# Review of antibody Fv edits against a HigA family antidote protein

Target, the HigA family addiction module antidote protein from unclassified Stenotrophomonas: MQTQRRECDETQPPLHPGQILAEDFMGPHRISGRVLACALQVSHSRIFNIVSHRSAITADTALRLARYFNTSPWFWMNLQIRFDLEVAEQQVPHPAVSITPLEPSDDGADDRWDAGAW

Starting Fv, numbered sequentially along its heavy (H:) and light (L:) chains: VH: EVQLVESGGGLVQPGGSLRLSCAASGFTFSSYAMNWVRQAPGKGLEWVSWIFLKGYLIYYADSVKGRFTISRDNAKNSLSLQMNSLRDEDTAVYYCARGTFIGMTSTIDVWGQGTTVTVSS VL: DIQMTQSPSSVSASVGDRVTITCRASQGIYNELAWYQQKPGKAPKFLIYAATSLHSGVPSRFSGSGSGTDFTLTISSLQPEDFATYYCLQTPVFPLTFGGGTKVEIK

Backbone model:
């Protein structure tokens, strides 16, 4: 399947972590989804769903990938965080823009943390 | 044996543009993430940008987002940084740097010699 | 963004002294901290990764310790070639951030 890519295109789709897993780790090492699932001691469907962009990389999967590929688990979790935020921000405007930010306190001498006053 | 050689630095006016290049040799370039790191005169190190193996995954420092574009050409073993809308605070030595993620999310194991960018009226 | 607070900003020491440099992260980074050495006019050199692991060829007088938020680089017996500026780098979270540097000067 051909994807249209333009380096200056602002509308590029968010990068799913499964794309990095498939193209930058499995492909170069010639590792199939079946082989990877066996090596990680997880179901074939877990790996298939990640590389097909249907499922997130969970913390459990990130730990297993980190062990197998000798990466940090944070590498995988950061990919997932970036993807999730980029997907959410494609809703324009995102409903969060209507939220008024909390004003910072201008000193520490008050009792605003008294839960009883709520 | 592993070498990174930056080029393209120079004097430029505020608002101008400049393109830095880095020639890599002595290793399989396409197997490594790459970074740009800068150092203003008399100041500390500031990470600028990072690009992964095939160029799909990229991160920028907030100070350069929207103005700088990192790219790589794995067939030519080259890394590039297109710098637009340059400001006085972009004055620095710019280092090309090889990344590794073994045991860490990202780290820098090899540095080039640097190329100097001066933004001045 | 994670801020790295490095201290001291400079230290004056004599050859043979034990030198200790610290970095504090604004939030937990586990052991994902690297240390670098830089001499004037030169590119930085990689010293330590994963808080404690020495890069190949680094003399054993260098050691790293710490985890979480508090990290230390120690030079057990300072040598003339160790007068330089040292930087820490945190890596689990983009943007990557360096500490402000510690200049080790001859006393």
């Amino acid at each position: 399947m051909q994807t249209q890519r333009r380096e200056c295109d602002e509308t590029q789709p968010p990068l799913h972590p499964g794309q990095i897993l498939a193209e930058d780790f499995m492909g170069p090492h010639r590792i199939s989804g079946r082989v990877l699932a066996c090596a990680l001691q997880v179901s074939h469907s877990r790996i298939f769903n990640i590389v097909s962009h249907r499922s997130a990389i969970t913390a459990d999967t990130a730990l297993r990938l980190a062990r197998y590929f000798n990466t940090s688990p944070w590498f995988w979790m950061n990919l997932q965080i970036r993807f999730d935020l980029e997907v959410a921000e494609q809703q324009v405007p995102h409903p969060a823009v209507s939220i008024t930010p909390l004003e910072p306190s201008d000193d520490g001498a008050d009792d605003r943390w008294d839960a009883g006053a709520w | 044996e592993v070498q990174l050689v930056e080029s393209g630095g120079g004097l430029v006016q505020p608002g101008g543009s400049l393109r830095l290049s880095c020639a890599a040799s002595g290793f399989t370039f396409s197997s490594y993430a790459m970074n740009w790191v800068r150092q203003a005169p008399g100041k500390g190190l500031e990470w600028v940008s990072w690009i992964f193996l095939k160029g799909y995954l990229i991160y920028y420092a907030d100070s350069v987002k929207g103005r700088f574009t990192i790219s790589r050409d794995n067939a030519k073993n080259s890394l590039s940084l297109q710098m637009n809308s340059l400001r006085d605070e972009d004055t620095a030595v710019y280092y090309c740097a090889r990344g590794t993620f073994i045991g860490m999310t990202s780290t820098i194991d090899v540095w080039g010699q640097g190329t100097t960018v001066t933004v001045s009226s | 963004d994670i801020q790295m607070t490095q201290s001291p900003s400079s230290v004056s020491a004599s050859v043979g002294d034990r030198v200790t440099i610290t970095c504090r992260a604004s939030q937990g980074i586990y052991n994902e901290l690297a240390w670098y050495q830089q001499k004037p006019g030169k590119a930085p050199k990689f010293l330590i990764y994963a808080a404690t692991s020495l890069h190949s060829g680094v003399p054993s007088r260098f050691s790293g310790s710490g985890s979480g938020t508090d990290f230390t680089l120690t030079i057990s017996s300072l040598q003339p070639e160790d007068f330089a500026t040292y930087y820490c780098l945190q890596t689990p979270v983009f943007p990557l951030t360096f500490g402000g540097g510690t200049k080790v000067e001859i006393k």

Every structure and binding outcome here was predicted by computation, and nothing was measured.

Step 1. Against the starting design, H:K54M/H:T105V likely lost on predicted binding. In CDR-H2, H:K54 had hydrogen-bonded to the backbone of target E23 and rested against D24. In CDR-H3, H:T105 had hydrogen-bonded to target S72 and touched F75. Both replacements removed polar groups, but the variant could not be placed reliably, and neither edit could be blamed alone.

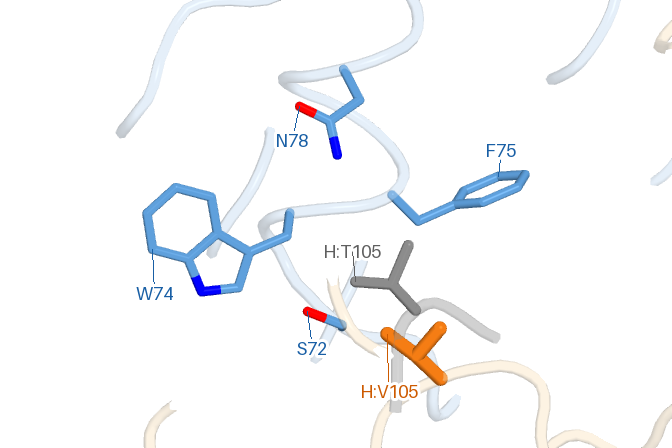
H:T105V is shown near target S72, W74, F75 and N78, with the old side chain gray, the new one orange and target residues blue. Throughout, dashed lines are the polar contacts of just the one model drawn; only those that persist from model to model count as bonds in the text.

Step 2. When H:Y59N was introduced, the modelled complex was much weaker. The CDR-H2 tyrosine had lain against target R82, whereas the asparagine variant had no dependable pose. An aromatic ring offers arginine a broad surface, which a short amide probably could not supply.

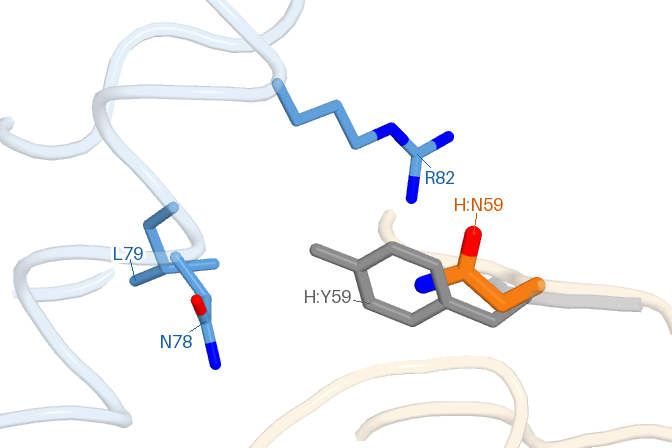
H:Y59N is shown with target N78, L79 and R82.

Step 3. The H:L57M variant's predicted affinity was far lower than that of the starting design. This CDR-H2 leucine had nestled against target L15 and L79, and the methionine's contacts were uncertain. Since methionine is also hydrophobic, the loss suggested that leucine's branched, less flexible shape mattered.

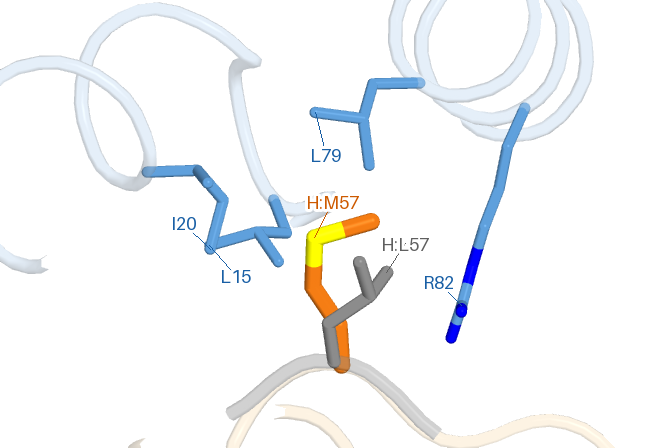
H:L57M is shown with target L15, I20, L79 and R82.

Step 4. With H:F52R/H:L57F in the binder, computed affinity fell sharply. H:F52 in CDR-H2 had covered target I20, D24, F25 and F75, while H:L57 met target L15 and L79. No convincing complex emerged. Burying a charge in that largely nonpolar patch, or fitting a ring into the leucine's space, could each have been costly.

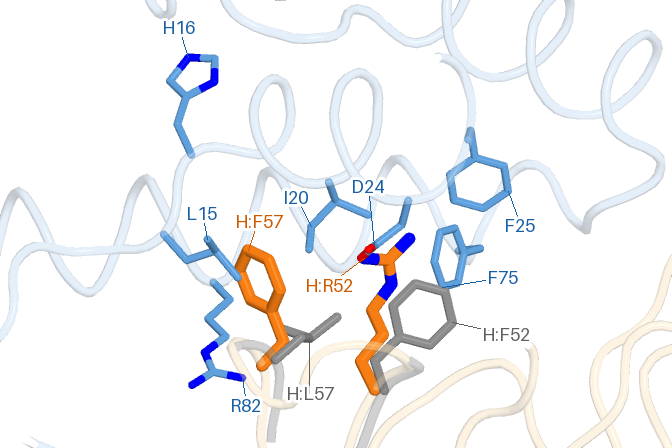
H:F52R/H:L57F is shown with target L15, I20, D24, F25 and F75.

Step 5. In the model, H:K54R/H:I102L appeared to leave the Fv much worse at binding. H:K54 had engaged target E23 and D24, while H:I102 in CDR-H3 only grazed target N70. The edits preserved charge and hydrophobicity, respectively, and without a trustworthy new pose the contacts did not explain so large a loss.

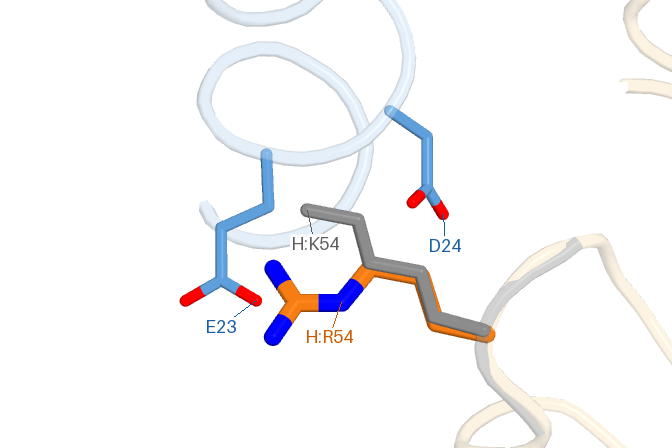
H:K54R is shown beside target E23 and D24.

Step 6. Against the starting design, still the best design so far, H:L57T likely lost heavily on predicted binding. The variant's placement was unresolved. Threonine is shorter and more polar than leucine, so it was probably a poor partner for target L15 and L79.

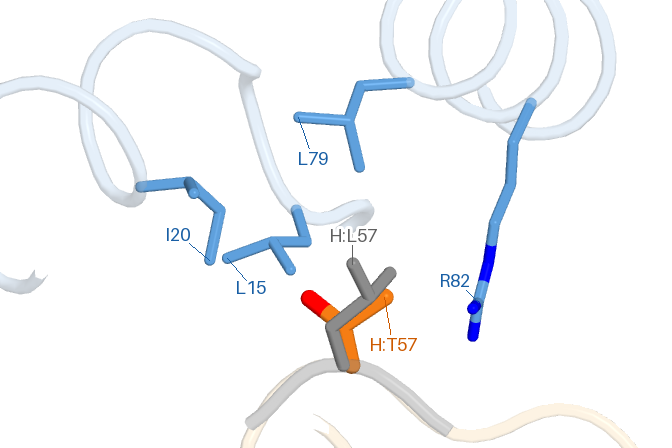
H:L57T is shown with target L15, I20, L79 and R82.

Step 7. When H:A33G was introduced, the predicted complex was tighter, and the edit was carried forward. Neither residue at this CDR-H1 position held a consistent contact with the target. Elsewhere, H:L57 gained packing with target I20, H:F101 with target F75, and H:M104 with target A66. Meanwhile, H:T105 let go of target S72 and F75, and L:Y30 of target W74. Removing a methyl group may have let neighboring loops settle differently, an indirect benefit.

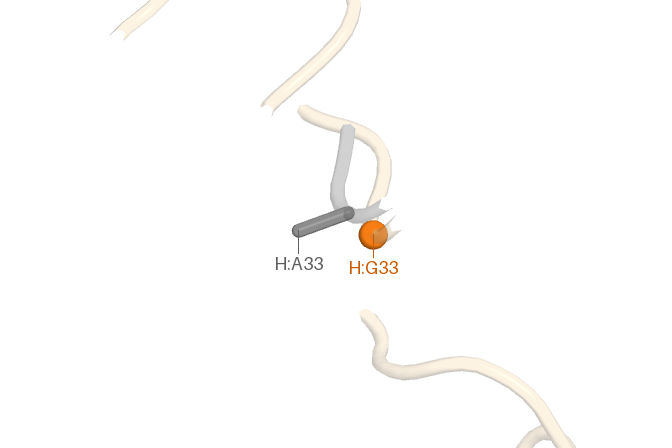
H:A33G is shown with no target residue near enough to draw.

Step 8. The L:G28E variant's expected affinity was far lower than that of the best design so far. The CDR-L1 glycine had only brushed target W74, and the variant had no reliable pose. That contact explained little, although the loop may have needed glycine's backbone freedom.

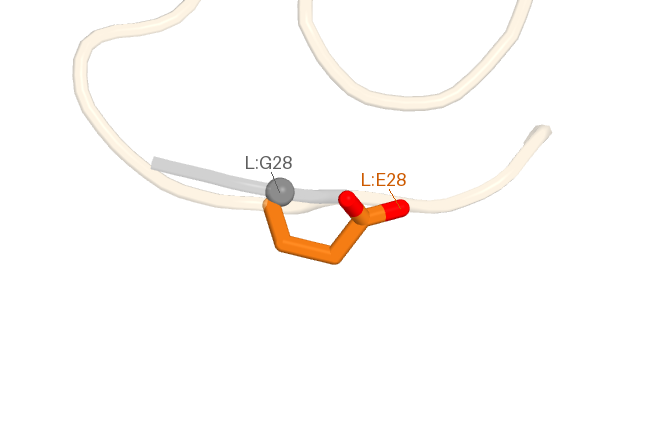
L:G28E is shown with no target residue near enough to draw.

Step 9. Putting H:F52I/H:M104T into the binder made predicted affinity drop steeply. H:F52 had contacted target I20, D24, F25 and F75. H:M104 in CDR-H3 had lain across target A66 and R67, with its backbone hydrogen-bonded to N70. The new contacts were undetermined, but either smaller, beta-branched replacement might have fallen short of its patch.

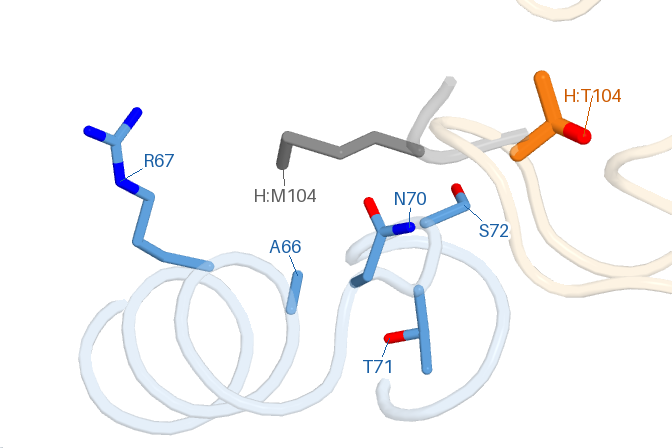
H:M104T is shown with target A66, R67, N70, T71 and S72.

Step 10. In the model, H:L53K appeared to make the Fv a much poorer binder. The CDR-H2 leucine had leaned on target D24. Lysine could in principle pair with that aspartate, yet no credible pose supported such a bridge. A nearby opposite charge was apparently no substitute for the leucine's fit.

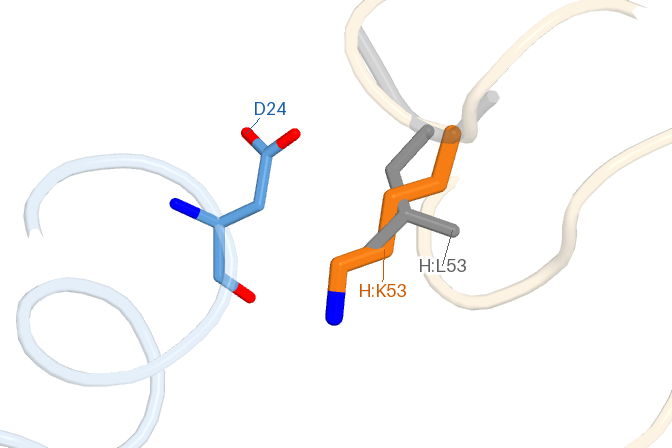
H:L53K is shown beside target D24.

Step 11. Against the best design so far, L:P92A likely lost by a wide margin on computed binding. The CDR-L3 proline had pressed against target W74 and made a backbone hydrogen bond to N78. The variant could not be positioned with confidence. Alanine offers less nonpolar surface, which may have left the target's indole ring poorly covered.

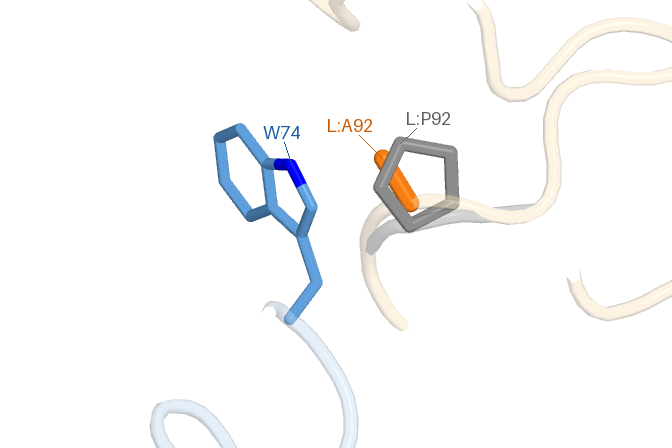
L:P92A is shown beside target W74.

Step 12. When H:L57V/H:S106H was introduced, the modelled complex was far weaker. H:L57 had reached target L15, I20 and L79, while H:S106 in CDR-H3 scarcely met target S72. The new arrangement was uncertain. Valine may have been too short or histidine too bulky, and the paired edits left both explanations open.

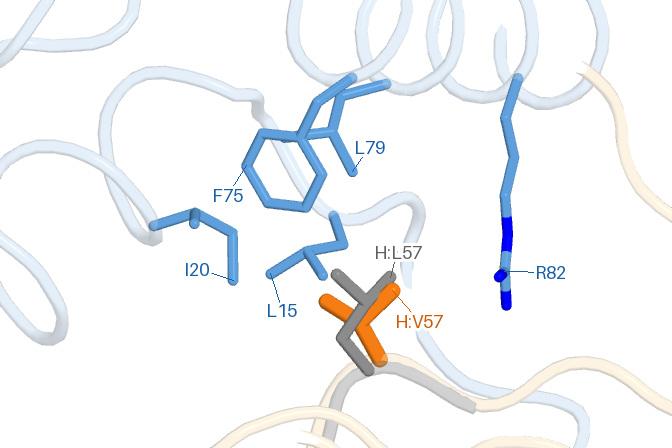
H:L57V is shown with target L15, I20, F75, L79 and R82.

Step 13. Seemingly, the L:E32W variant's predicted affinity was lower than that of the best design so far. The CDR-L1 glutamate had hydrogen-bonded to target S72, whereas tryptophan spread over T71, S72 and W74. The Fv shifted, separating H:F101 from target T71 and F75, and H:M104 from target A66. The new packing probably did not repay the lost hydrogen bond and CDR-H3 contacts.

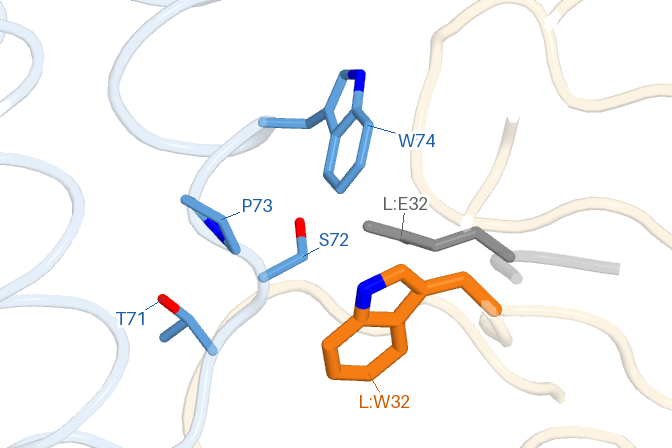
L:E32W is shown with target T71, S72, P73 and W74.

Step 14. With H:L57W/L:E32F in the binder, expected affinity fell greatly, and no dependable pose remained. Tryptophan may have crowded target L15, I20 and L79, where leucine had fitted. Phenylalanine also lacked the glutamate's means of hydrogen bonding to target S72, so either edit could have contributed.

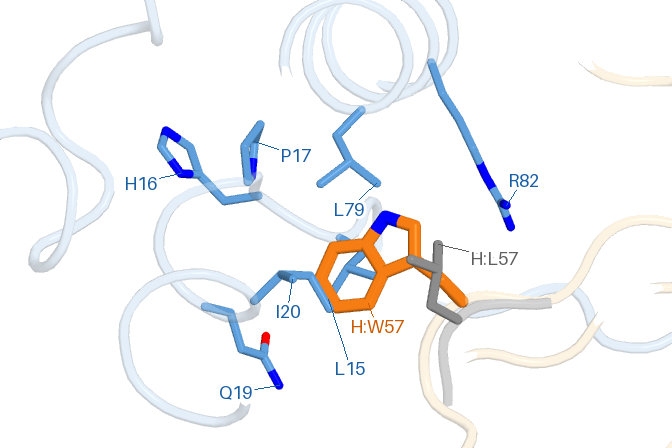
H:L57W is shown with target L15, Q19, I20, L79 and R82.

Step 15. In the model, H:Y56R appeared to leave the Fv better at binding, and it was kept alongside H:A33G. The CDR-H2 tyrosine had touched target L15, Q19 and I20 and hydrogen-bonded to E23. Arginine instead formed a salt bridge with target E23. H:K54 lost its hydrogen bond to that residue's backbone, and H:L57 lost contact with target I20. The charge pair plausibly outweighed what was given up.

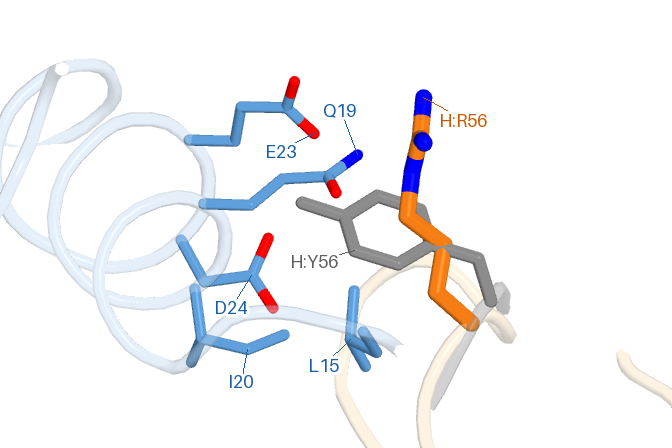
H:Y56R is shown with target L15, Q19, I20, E23 and D24.

Step 16. Against the best design so far, L:P92I/L:L96W likely won on predicted binding, and both CDR-L3 edits were retained. L:I92 preserved the packing with target W74 and the backbone hydrogen bond to N78, so proline itself was not required. Neither L:L96 nor L:W96 made a lasting target contact. L:E32 gained packing with target W74, while H:M104 lost its backbone bond to target N70. Better coverage of the target's indole or altered packing within the Fv may have helped, but neither edit was tested alone.

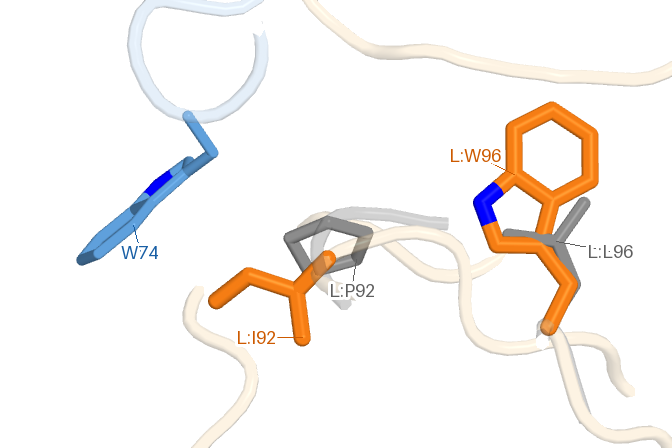
L:P92I/L:L96W is shown with target W74.

The best design overall carried H:A33G/H:Y56R/L:P92I/L:L96W. It had a confidently modelled interface and was predicted to bind far better than the start.

Final sequence: VH: EVQLVESGGGLVQPGGSLRLSCAASGFTFSSYGMNWVRQAPGKGLEWVSWIFLKGRLIYYADSVKGRFTISRDNAKNSLSLQMNSLRDEDTAVYYCARGTFIGMTSTIDVWGQGTTVTVSS VL: DIQMTQSPSSVSASVGDRVTITCRASQGIYNELAWYQQKPGKAPKFLIYAATSLHSGVPSRFSGSGSGTDFTLTISSLQPEDFATYYCLQTIVFPWTFGGGTKVEIK

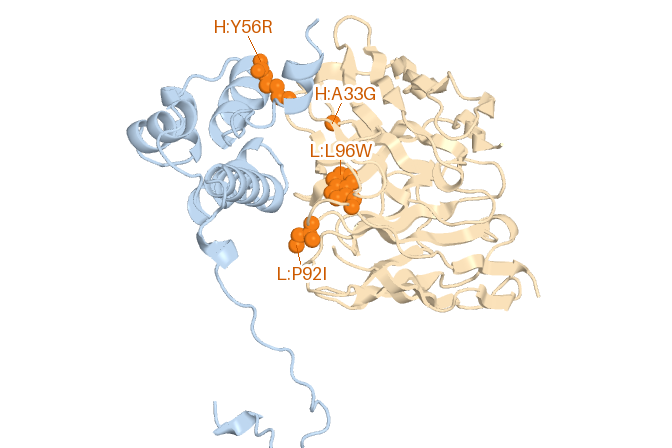
The final complex is shown with the target pale blue, the binder pale orange and the side chains that differ from the start as orange spheres.

The predictions favored a closely fitted hydrophobic center in CDR-H2. In the final model, aromatic H:F52 covered target I20, D24, F25 and F75, H:W50 also met target F75, and H:L57 lay against target L15, F75 and L79. Every variant replacing that leucine fared far worse. Around this center, the predictions preferred positive H:R56 opposite target E23, nonpolar H:L53 beside target D24, and aromatic H:Y59 against target R82, which also hydrogen-bonded to the H:I58 backbone. In CDR-H3, large nonpolar residues carried the contacts, with H:F101 on target T71 and F75, and H:M104 on target A66 and R67.

In the light chain, the predictions favored surrounding target W74 with L:Y30, L:E32 and a nonpolar residue larger than alanine at L:92, while keeping the hydrogen bonds to target S72 and N78. They also preferred glycine at H:33 and accepted tryptophan at L:96, both without steady target contact. They argued against reshaping H:L57, shrinking H:Y59, placing a bulky ring at L:32, or introducing lysine at H:53 or glutamate at L:28.